Engineer: The target is a DUF3892 domain-containing protein from Bacillota: MKIVKVKKDNYGDIKQVMFDNGQVASVDKAIRMAAKSEINGVNVGRARNGRQTLRSNPDGQSKNNLMNLPTFE

The starting binder is an antibody Fv: VH: QVQLQQSGAELVKPGASVKISCKASGYTFTDYNMNWVKQRPGKGLEWIGQINPEYGKANYNGKFKGKATLTADKSSSTAYMQFSSLTSEDSAVYFCARKNDYPEEGFDYWGQGTTLTVSS VL: DIQMTQTTSSLSASLGDRVSISCRASQDILKELNWYQQKPDGTVKLLIHYASKLASGVPSRFSGSGFGTDYSLTITNLEQEDIATYFCQQDYKNPRTFGAGTKLEIK

Predicted starting complex, target first:
Amino acid sequence: MKIVKVKKDNYGDIKQVMFDNGQVASVDKAIRMAAKSEINGVNVGRARNGRQTLRSNPDGQSKNNLMNLPTFE
Amino acid sequence: QVQLQQSGAELVKPGASVKISCKASGYTFTDYNMNWVKQRPGKGLEWIGQINPEYGKANYNGKFKGKATLTADKSSSTAYMQFSSLTSEDSAVYFCARKNDYPEEGFDYWGQGTTLTVSS
Amino acid sequence: DIQMTQTTSSLSASLGDRVSISCRASQDILKELNWYQQKPDGTVKLLIHYASKLASGVPSRFSGSGFGTDYSLTITNLEQEDIATYFCQQDYKNPRTFGAGTKLEIK
């Protein structure tokens, strides 16, 4: 499965994701799913403060970057 | 109808290798991760690992890293688990189990199990 | 690793009874818990996913509940076909882990 849309907070950070079947999950759940290799095209990274983050796999395509996906709600 | 058909029972000697198969039918093989589970007699279930059959990427329980190798063949809709350097502790029933990776899902279909006996 | 504890290893009950099987996680698993039934012939089937969601084709006399670390499976109106071993499993993180199982017998 893959992420097709994101919901961001006021600082531009991803807080929720939408999958290709329309289901929504928190970013924390998506990070756990990515750590279990359940989401195509993403991996678990770390922010400067040490928190785990959801990161796009490198593929050179800007449209595949999580930050460039459509938003919802 | 979704079916996972596993290969037959194996009787092998210590130090040998074995490859157990799990043939999927009734669904699109590459849409679901395939999981493997060990059960020793009278014991609980242990998760061995999973493979994404679309990309061939496997993840392992650390207890089985270096012991088990998971592969998948898209053209035959078959997942494989290979063990090496077998010991008597590897004697168990082994299951394949399908998982939909969307949120709130479980292992919804299981193979019939394959009994592996490692005896000297 | 998250340990899953089923303190009751076996239960004996009568046809028509109600039973509950407990499962405790070593940490909060946010309802990411499944229940499986293994029949005496060894076949395994999903009963409950996400703590309380009934899997397709499972009779409504099965139900699941719980949150945090404490979960239970309830079976009402026990039938002969309910003779099985029942396992809980956390799906919160890898490695996925199972309870040791609770064997149900009908007397």
């Amino acid at each position: 499965m893959k992420i097709v849309k994101v919901k961001k907070d006021n600082y531009g950070d991803i807080k929720q994701v939408m999958f290709d079947n329309g289901q929504v999950a928190s970013v924390d759940k998506a990070i756990r799913m990515a750590a279990k290799s359940e989401i195509n095209g993403v991996n678990v990274g770390r922010a400067r403060n040490g928190r785990q983050t959801l990161r796009s796999n490198p593929d050179g395509q800007s449209k595949n970057n999580l930050m460039n996906l459509p938003t919802f709600e | 109808q979704v079916q996972l058909q596993q290969s037959g029972a194996e009787l092998v000697k210590p130090g040998a290798s074995v490859k157990i198969s799990c043939k999927a039918s009734g669904y699109t093989f590459t849409d679901y991760n395939m999981n493997w589970v060990k059960q020793r007699p009278g014991k609980g279930l242990e998760w061995i690992g999973q493979i994404n059959p679309e990309y061939g990427k496997a993840n392992y329980n650390g207890k089985f890293k270096g012991k088990a190798t998971l592969t998948a063949d898209k053209s035959s809709s078959t997942a494989y688990m290979q063990f090496s350097s077998l010991t008597s502790e590897d004697s168990a029933v082994y299951f394949c189990a399908r998982k939909n990776d969307y949120p709130e899902e479980g292992f919804d279909y299981w193979g019939q199990g394959t009994t592996l006996t490692v005896s000297s | 690793d998250i340990q899953m504890t089923q303190t009751t290893s076996s239960l004996s009950a009568s046809l028509g009874d109600r039973v509950s099987i407990s499962c405790r996680a070593s940490q909060d698993i946010l309802k990411e818990l499944n229940w499986y039934q293994q029949k005496p012939d060894g076949t395994v089937k999903l009963l409950i996913h996400y703590a309380s969601k009934l899997a397709s084709g499972v009779p409504s006399r099965f139900s699941g509940s719980g949150f945090g670390t404490d979960y239970s499976l309830t079976i009402t109106n026990l039938e002969q076909e309910d003779i099985a071993t029942y396992f809980c499993q956390q799906d919160y993180k890898n490695p996925r882990t199972f309870g040791a199982g609770t064997k149900l017998e009908i007397k």

Where do they meet?

Analyst: The light chain faces a target helix bearing Lys29, Arg32 and Lys36. The heavy chain covers the adjoining loop, including Glu38 and Asn40, and a hydrophobic patch around Met1, Phe19 and Met33. Numbering is sequential along each chain. All structures and binding effects here are inferred by computation, not observed.

Engineer: Were the binder to carry light-chain N94L, how would it fare against the starting design?

Analyst: Likely better, and it becomes the current lead. Both side chains at this CDR-L3 position rest against target Lys36. Leucine plausibly suits the hydrocarbon stem of that lysine better than polar asparagine does.

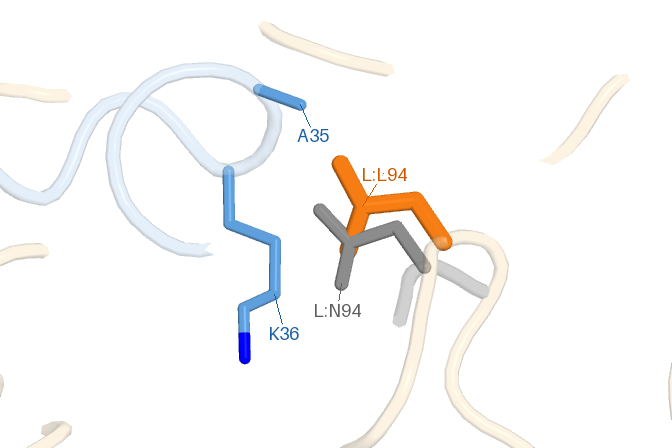
Light-chain N94L beside target Ala35 and Lys36, with the old side chain gray, the new one orange and target residues blue. Only one of the repeated predictions is pictured each time, with dashes for its possible hydrogen bonds; the text follows the consensus of the predictions, so the two can differ.

Engineer: Is the heavy-chain Y55F candidate predicted to bind less well than the current lead?

Analyst: No, comparable binding is predicted, so the lead stays. Either ring at this CDR-H2 position lies against target Asn40, suggesting that the tyrosine hydroxyl adds little.

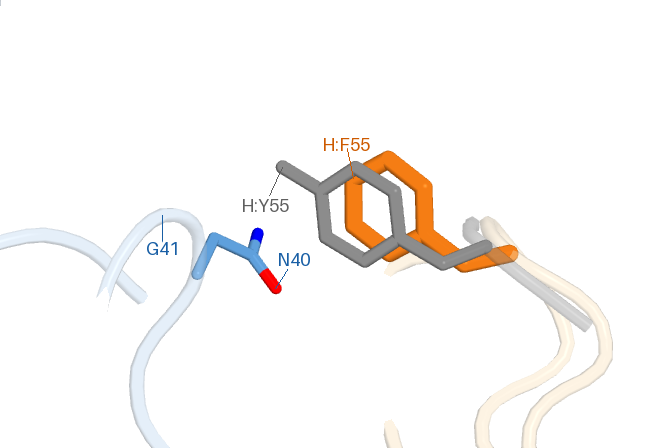
Heavy-chain Y55F near target Asn40 and Gly41.

Engineer: Do heavy-chain Y32F and Y55E together impair predicted binding?

Analyst: No, predicted binding improves, and both are carried forward. Heavy-chain Glu55 keeps the contact with target Asn40 and adds a hydrogen bond to the backbone of Gly41. Position 32, in CDR-H1, has no lasting target contact before or after. The new bond is a plausible cause, but neither substitution is tested alone.

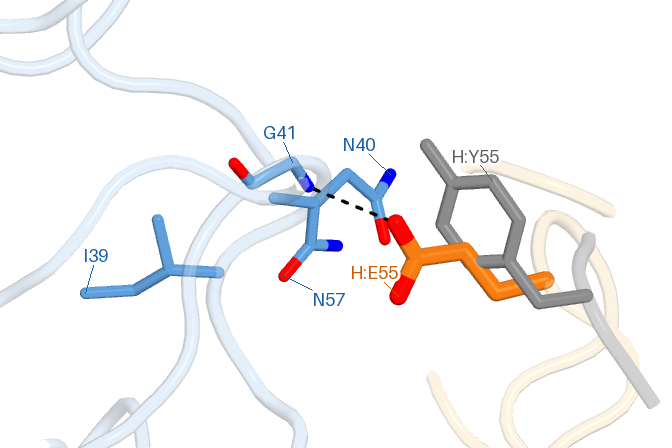
Heavy-chain Y55E with target Ile39, Asn40, Gly41 and Asn57.

Engineer: Is heavy-chain Y102I predicted to strengthen or weaken binding?

Analyst: It is predicted to weaken it, so tyrosine stays. This CDR-H3 residue lies across target Met1, Phe19, Asp20 and Asn21 and hydrogen-bonds to Asp20, whereas isoleucine only grazes Gln23. A short, branched side chain apparently cannot replace the broad ring, even with a new salt bridge from heavy-chain Glu104 to target Lys29.

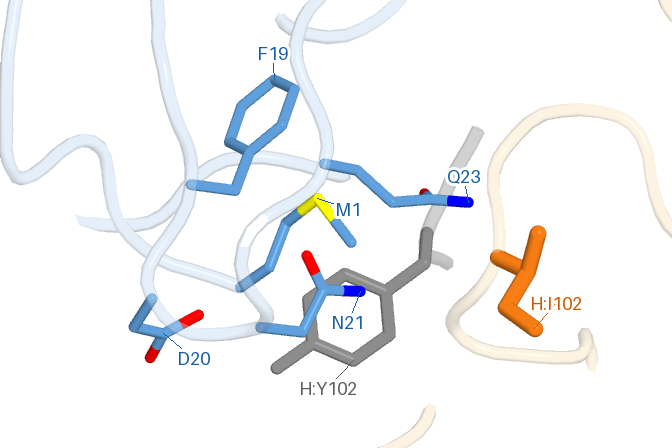
Heavy-chain Y102I with target Met1, Phe19, Asp20, Asn21 and Gln23.

Engineer: How would the binder fare with the light-chain reversion L94N?

Analyst: Likely far worse, so leucine remains. Its packing against target Lys36 dwindles to a glancing touch, and heavy-chain Asn33 loses its hydrogen bond to that lysine's backbone. This supports a preference for a hydrophobic neighbor there.

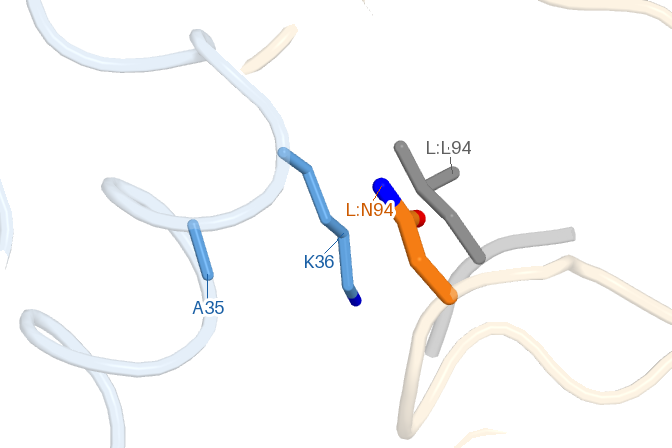
Light-chain L94N beside target Ala35 and Lys36.

Engineer: Is heavy-chain D101E expected to give weaker binding?

Analyst: Yes, predicted binding is weaker, and the candidate is dropped. The CDR-H3 aspartate sits against target Glu38 despite their like charges, while glutamate ends up near another acid, target Asp20. Heavy-chain Tyr102 also stops packing against Asp20, so the longer side chain may unsettle the loop without escaping repulsion.

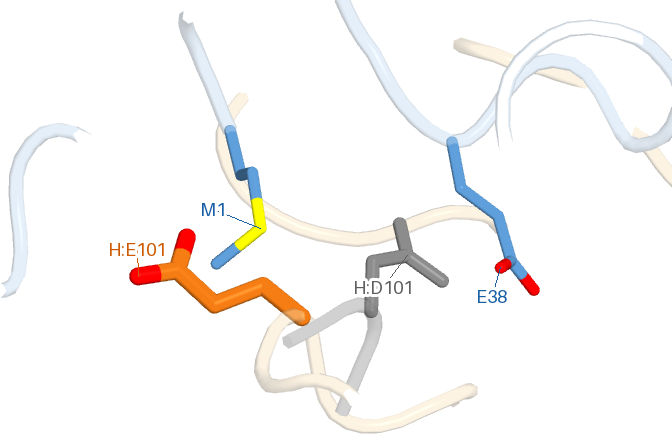
Heavy-chain D101E with target Met1 and Glu38.

Engineer: Does combining heavy-chain N59L and P103V impair computed binding?

Analyst: Yes, modelled binding is impaired, and neither is kept. In CDR-H2, leucine trades a hydrogen bond to target Ser37 for packing against Lys36 and Ser37. In CDR-H3, valine gives up proline's contacts with target Phe19 and Met33 and merely brushes Gln23. Either loss could be responsible.

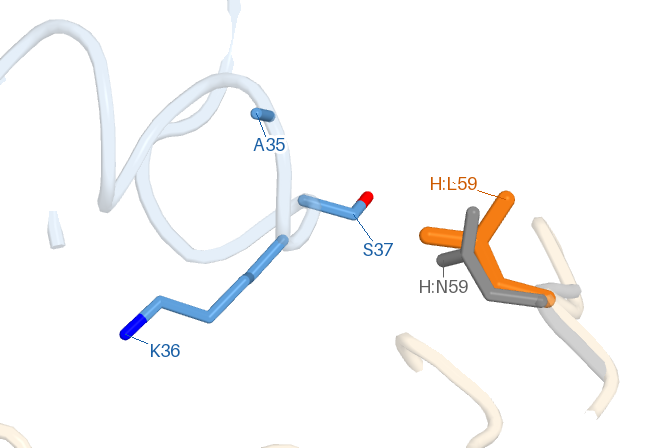
Heavy-chain N59L near target Ala35, Lys36 and Ser37.

Engineer: Is heavy-chain P103T alone predicted to strengthen or weaken binding?

Analyst: It is predicted to weaken it, leaving the lead unchanged. Like valine, threonine leaves target Phe19 and Met33 and scarcely reaches Gln23. Proline's rigid ring may hold CDR-H3 in a shape that fits this surface.

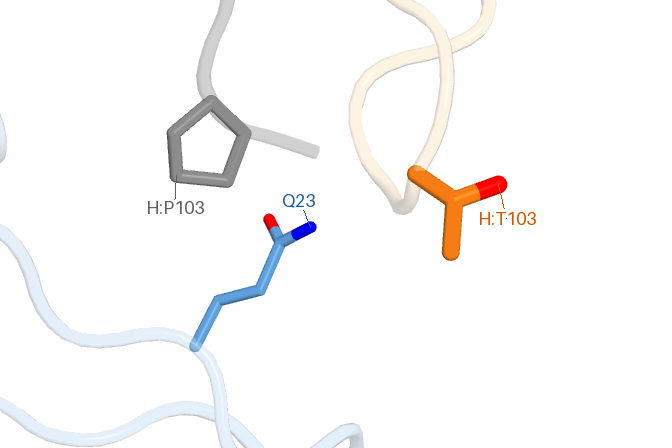
Heavy-chain P103T near target Gln23, with the old binder laid onto the new pose.

Engineer: Were the binder to carry heavy-chain E54L, how would it compare?

Analyst: Likely on par with the current lead, which stays. Both side chains at this CDR-H2 position lean on target Asn40, so the charge seems dispensable.

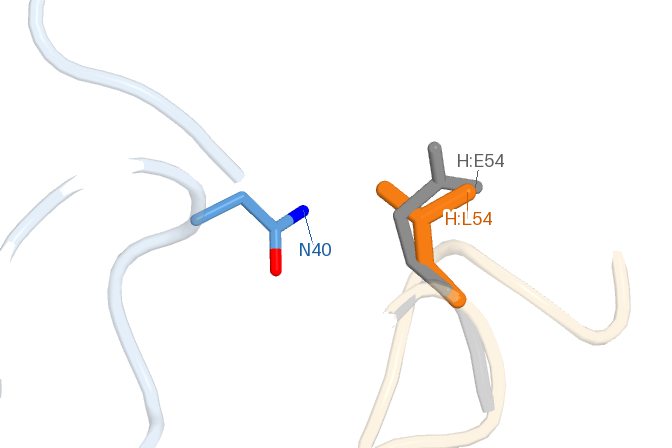
Heavy-chain E54L beside target Asn40.

Engineer: Are heavy-chain N33Y and D101R together expected to give poorer binding?

Analyst: Yes, predicted binding is much weaker, so both are discarded. In CDR-H1, Asn33 hydrogen-bonds to the target backbone at Lys36 and Ser37; tyrosine bonds to it at Met1 and Glu38 instead. Arginine at 101 leaves target Glu38 for Met1, and heavy-chain Tyr102 loses its hold on target Asp20. Although new hydrogen bonds form elsewhere, two bulkier residues may distort the fit. Their separate effects are unknown.

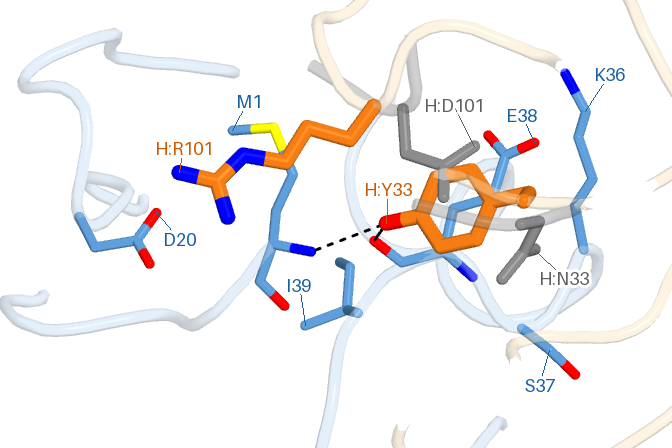
Heavy-chain N33Y and D101R with target Met1, Asp20 and Lys36 through Ile39.

Engineer: Do light-chain E32L and L94R impair modelled binding?

Analyst: Yes, severely in the prediction, and the lead stands. No reliable bound arrangement emerges, so only the old contacts offer clues. Glu32, in CDR-L1, forms salt bridges with target Lys29, Arg32 and Lys36, which leucine cannot do. Arginine at 94 would put positive charge where leucine meets target Lys36. Both changes plausibly work against this basic helix.

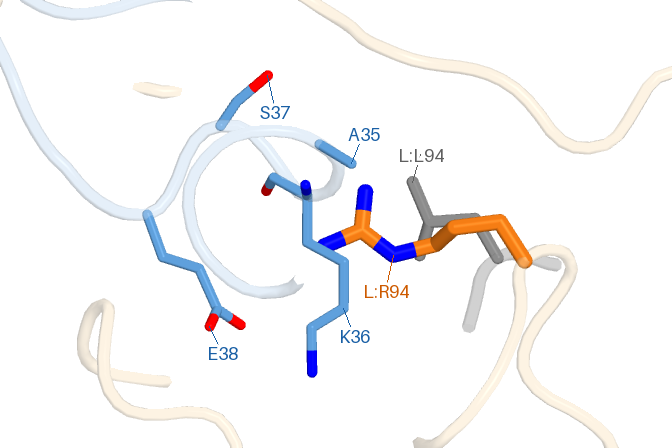
Light-chain L94R near target Ala35 through Glu38, with the variant laid onto the earlier design's pose.

Engineer: Is heavy-chain D31S with light-chain Y92M predicted to strengthen or weaken binding?

Analyst: The pair is predicted to strengthen it, and this candidate becomes the current lead. In CDR-H1, aspartate's faint contact with target Met1 disappears with serine. In CDR-L3, methionine lies against target Arg32 as tyrosine did. The larger shifts are in CDR-H3: Asp101 moves from target Glu38 to Met1, while heavy-chain Tyr102 gains a backbone hydrogen bond to target Asn21 and packing against Gln23. Less repulsion and a better-seated ring may explain the gain, but neither substitution can be credited individually.

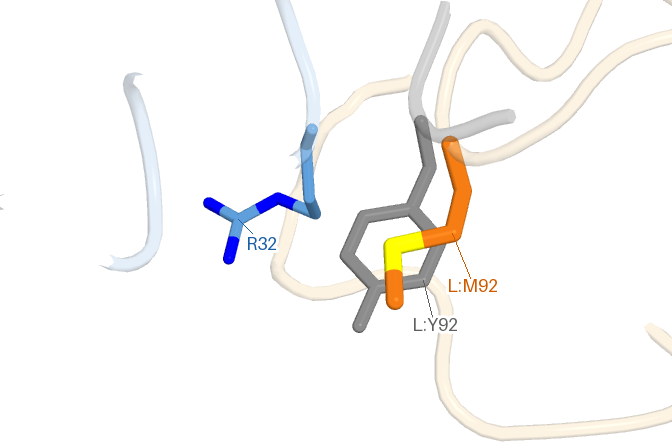
Light-chain Y92M beside target Arg32.

Engineer: How would a candidate carrying heavy-chain G56V fare?

Analyst: Likely about as well as the current lead, so it is not adopted. Neither glycine nor valine at this CDR-H2 position makes a sustained contact with the target.

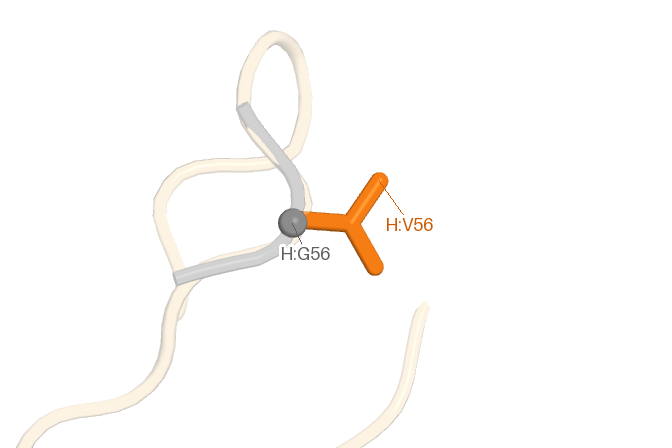
Heavy-chain G56V, with no target residue close enough to draw.

Engineer: With heavy-chain Y102I, is this lead predicted to bind less well?

Analyst: Yes, predicted binding is far weaker, and tyrosine is retained. It now contacts target Met1, Phe19, Gln23, Val24, Ala25, Lys29 and Met33, with hydrogen bonds to Asn21 and the Val24 backbone. Isoleucine only skims Met1, Asn21 and Gln23, and heavy-chain Glu105 loses its salt bridge to target Lys29. The penalty is perhaps greater than before because there is more to lose.

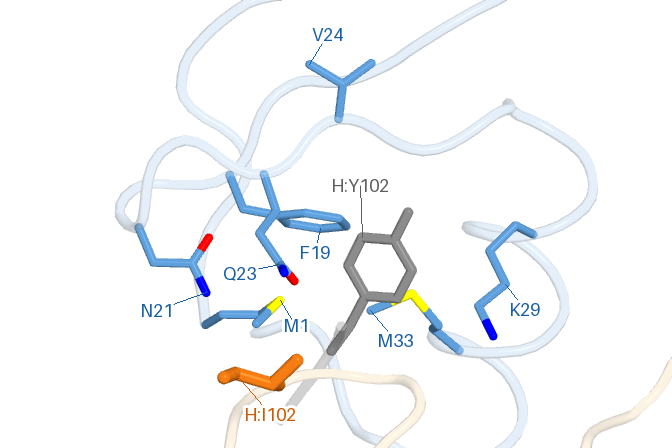
Heavy-chain Y102I with target Met1, Phe19, Asn21, Gln23, Val24, Lys29 and Met33.

Engineer: Does heavy-chain E104G with light-chain M92L impair computed binding?

Analyst: Yes, predicted binding falls sharply, and neither is carried forward. The candidate cannot be placed on the target with confidence. In the lead, light-chain Met92 rests on target Arg32, while heavy-chain Glu104 has no stable target contact. Glycine might loosen CDR-H3, or branched leucine might fit poorly, but the contacts do not settle it.

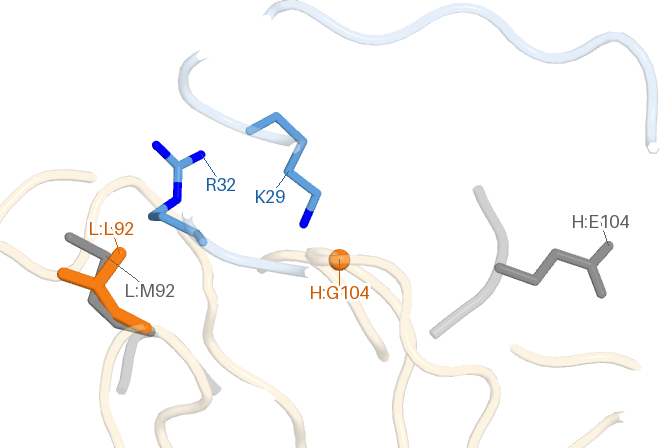
Light-chain M92L and heavy-chain E104G with target Lys29 and Arg32, the variant laid onto the earlier design's pose.

Engineer: Is heavy-chain Y102I paired with light-chain K53R predicted to strengthen or weaken binding?

Analyst: It is predicted to weaken it greatly, so the lead holds. Position 53, in CDR-L2, engages the target with neither side chain. Isoleucine again reduces tyrosine's broad contact to light touches on target Met1, Asn21 and Gln23. Since Y102I alone does much the same, it probably accounts for the loss.

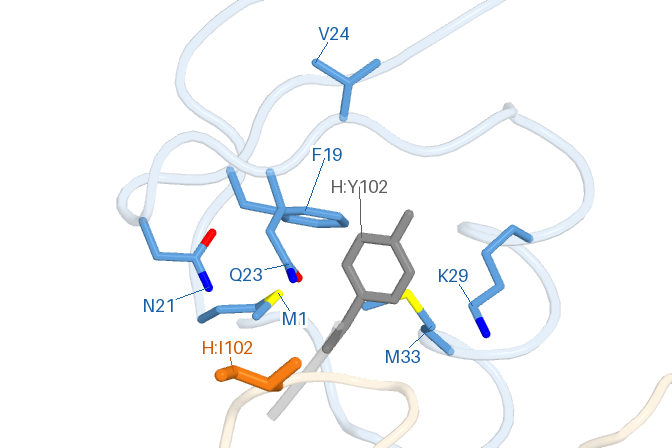
Heavy-chain Y102I amid target Met1, Phe19, Asn21, Gln23, Val24, Lys29 and Met33.

Engineer: Which design comes out best overall?

Analyst: The one with heavy-chain D31S, Y32F and Y55E and light-chain Y92M and N94L. It has a confidently modelled interface and is predicted to bind far better than the start: VH: QVQLQQSGAELVKPGASVKISCKASGYTFTSFNMNWVKQRPGKGLEWIGQINPEEGKANYNGKFKGKATLTADKSSSTAYMQFSSLTSEDSAVYFCARKNDYPEEGFDYWGQGTTLTVSS VL: DIQMTQTTSSLSASLGDRVSISCRASQDILKELNWYQQKPDGTVKLLIHYASKLASGVPSRFSGSGFGTDYSLTITNLEQEDIATYFCQQDMKLPRTFGAGTKLEIK

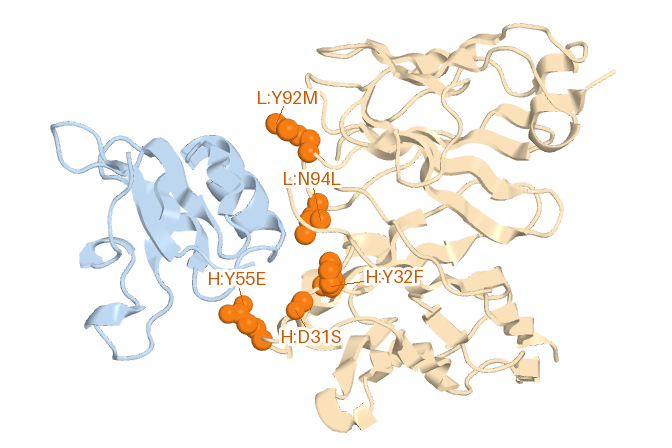
The final complex, with the target pale blue, the binder pale orange and side chains that differ from the start as orange spheres.

Engineer: What does this target want from a binder?

Analyst: Along its basic helix, the predictions favor acids at light-chain 32 and 91 and heavy-chain 105, with hydrophobic light-chain Leu94 against target Lys36. Light-chain Met92 fits against target Arg32, though its own benefit is unproven. At the hydrophobic patch, they favor the broad aromatic ring of heavy-chain Tyr102, with Pro103 beside it.

The target's loop is met by polar partners: heavy-chain Asn33, Asn52, Glu55 and Asn59 supply hydrogen bonds, while heavy-chain Lys99 and light-chain Arg96 pair with target Glu38. Heavy-chain 54 and 56 tolerate the hydrophobic substitutions tried. The predictions argue against small branched residues at heavy-chain 102 or 103, longer ones at heavy-chain 101 and asparagine at light-chain 94. Less directly, they also discourage making the binder more positive where it faces the helix.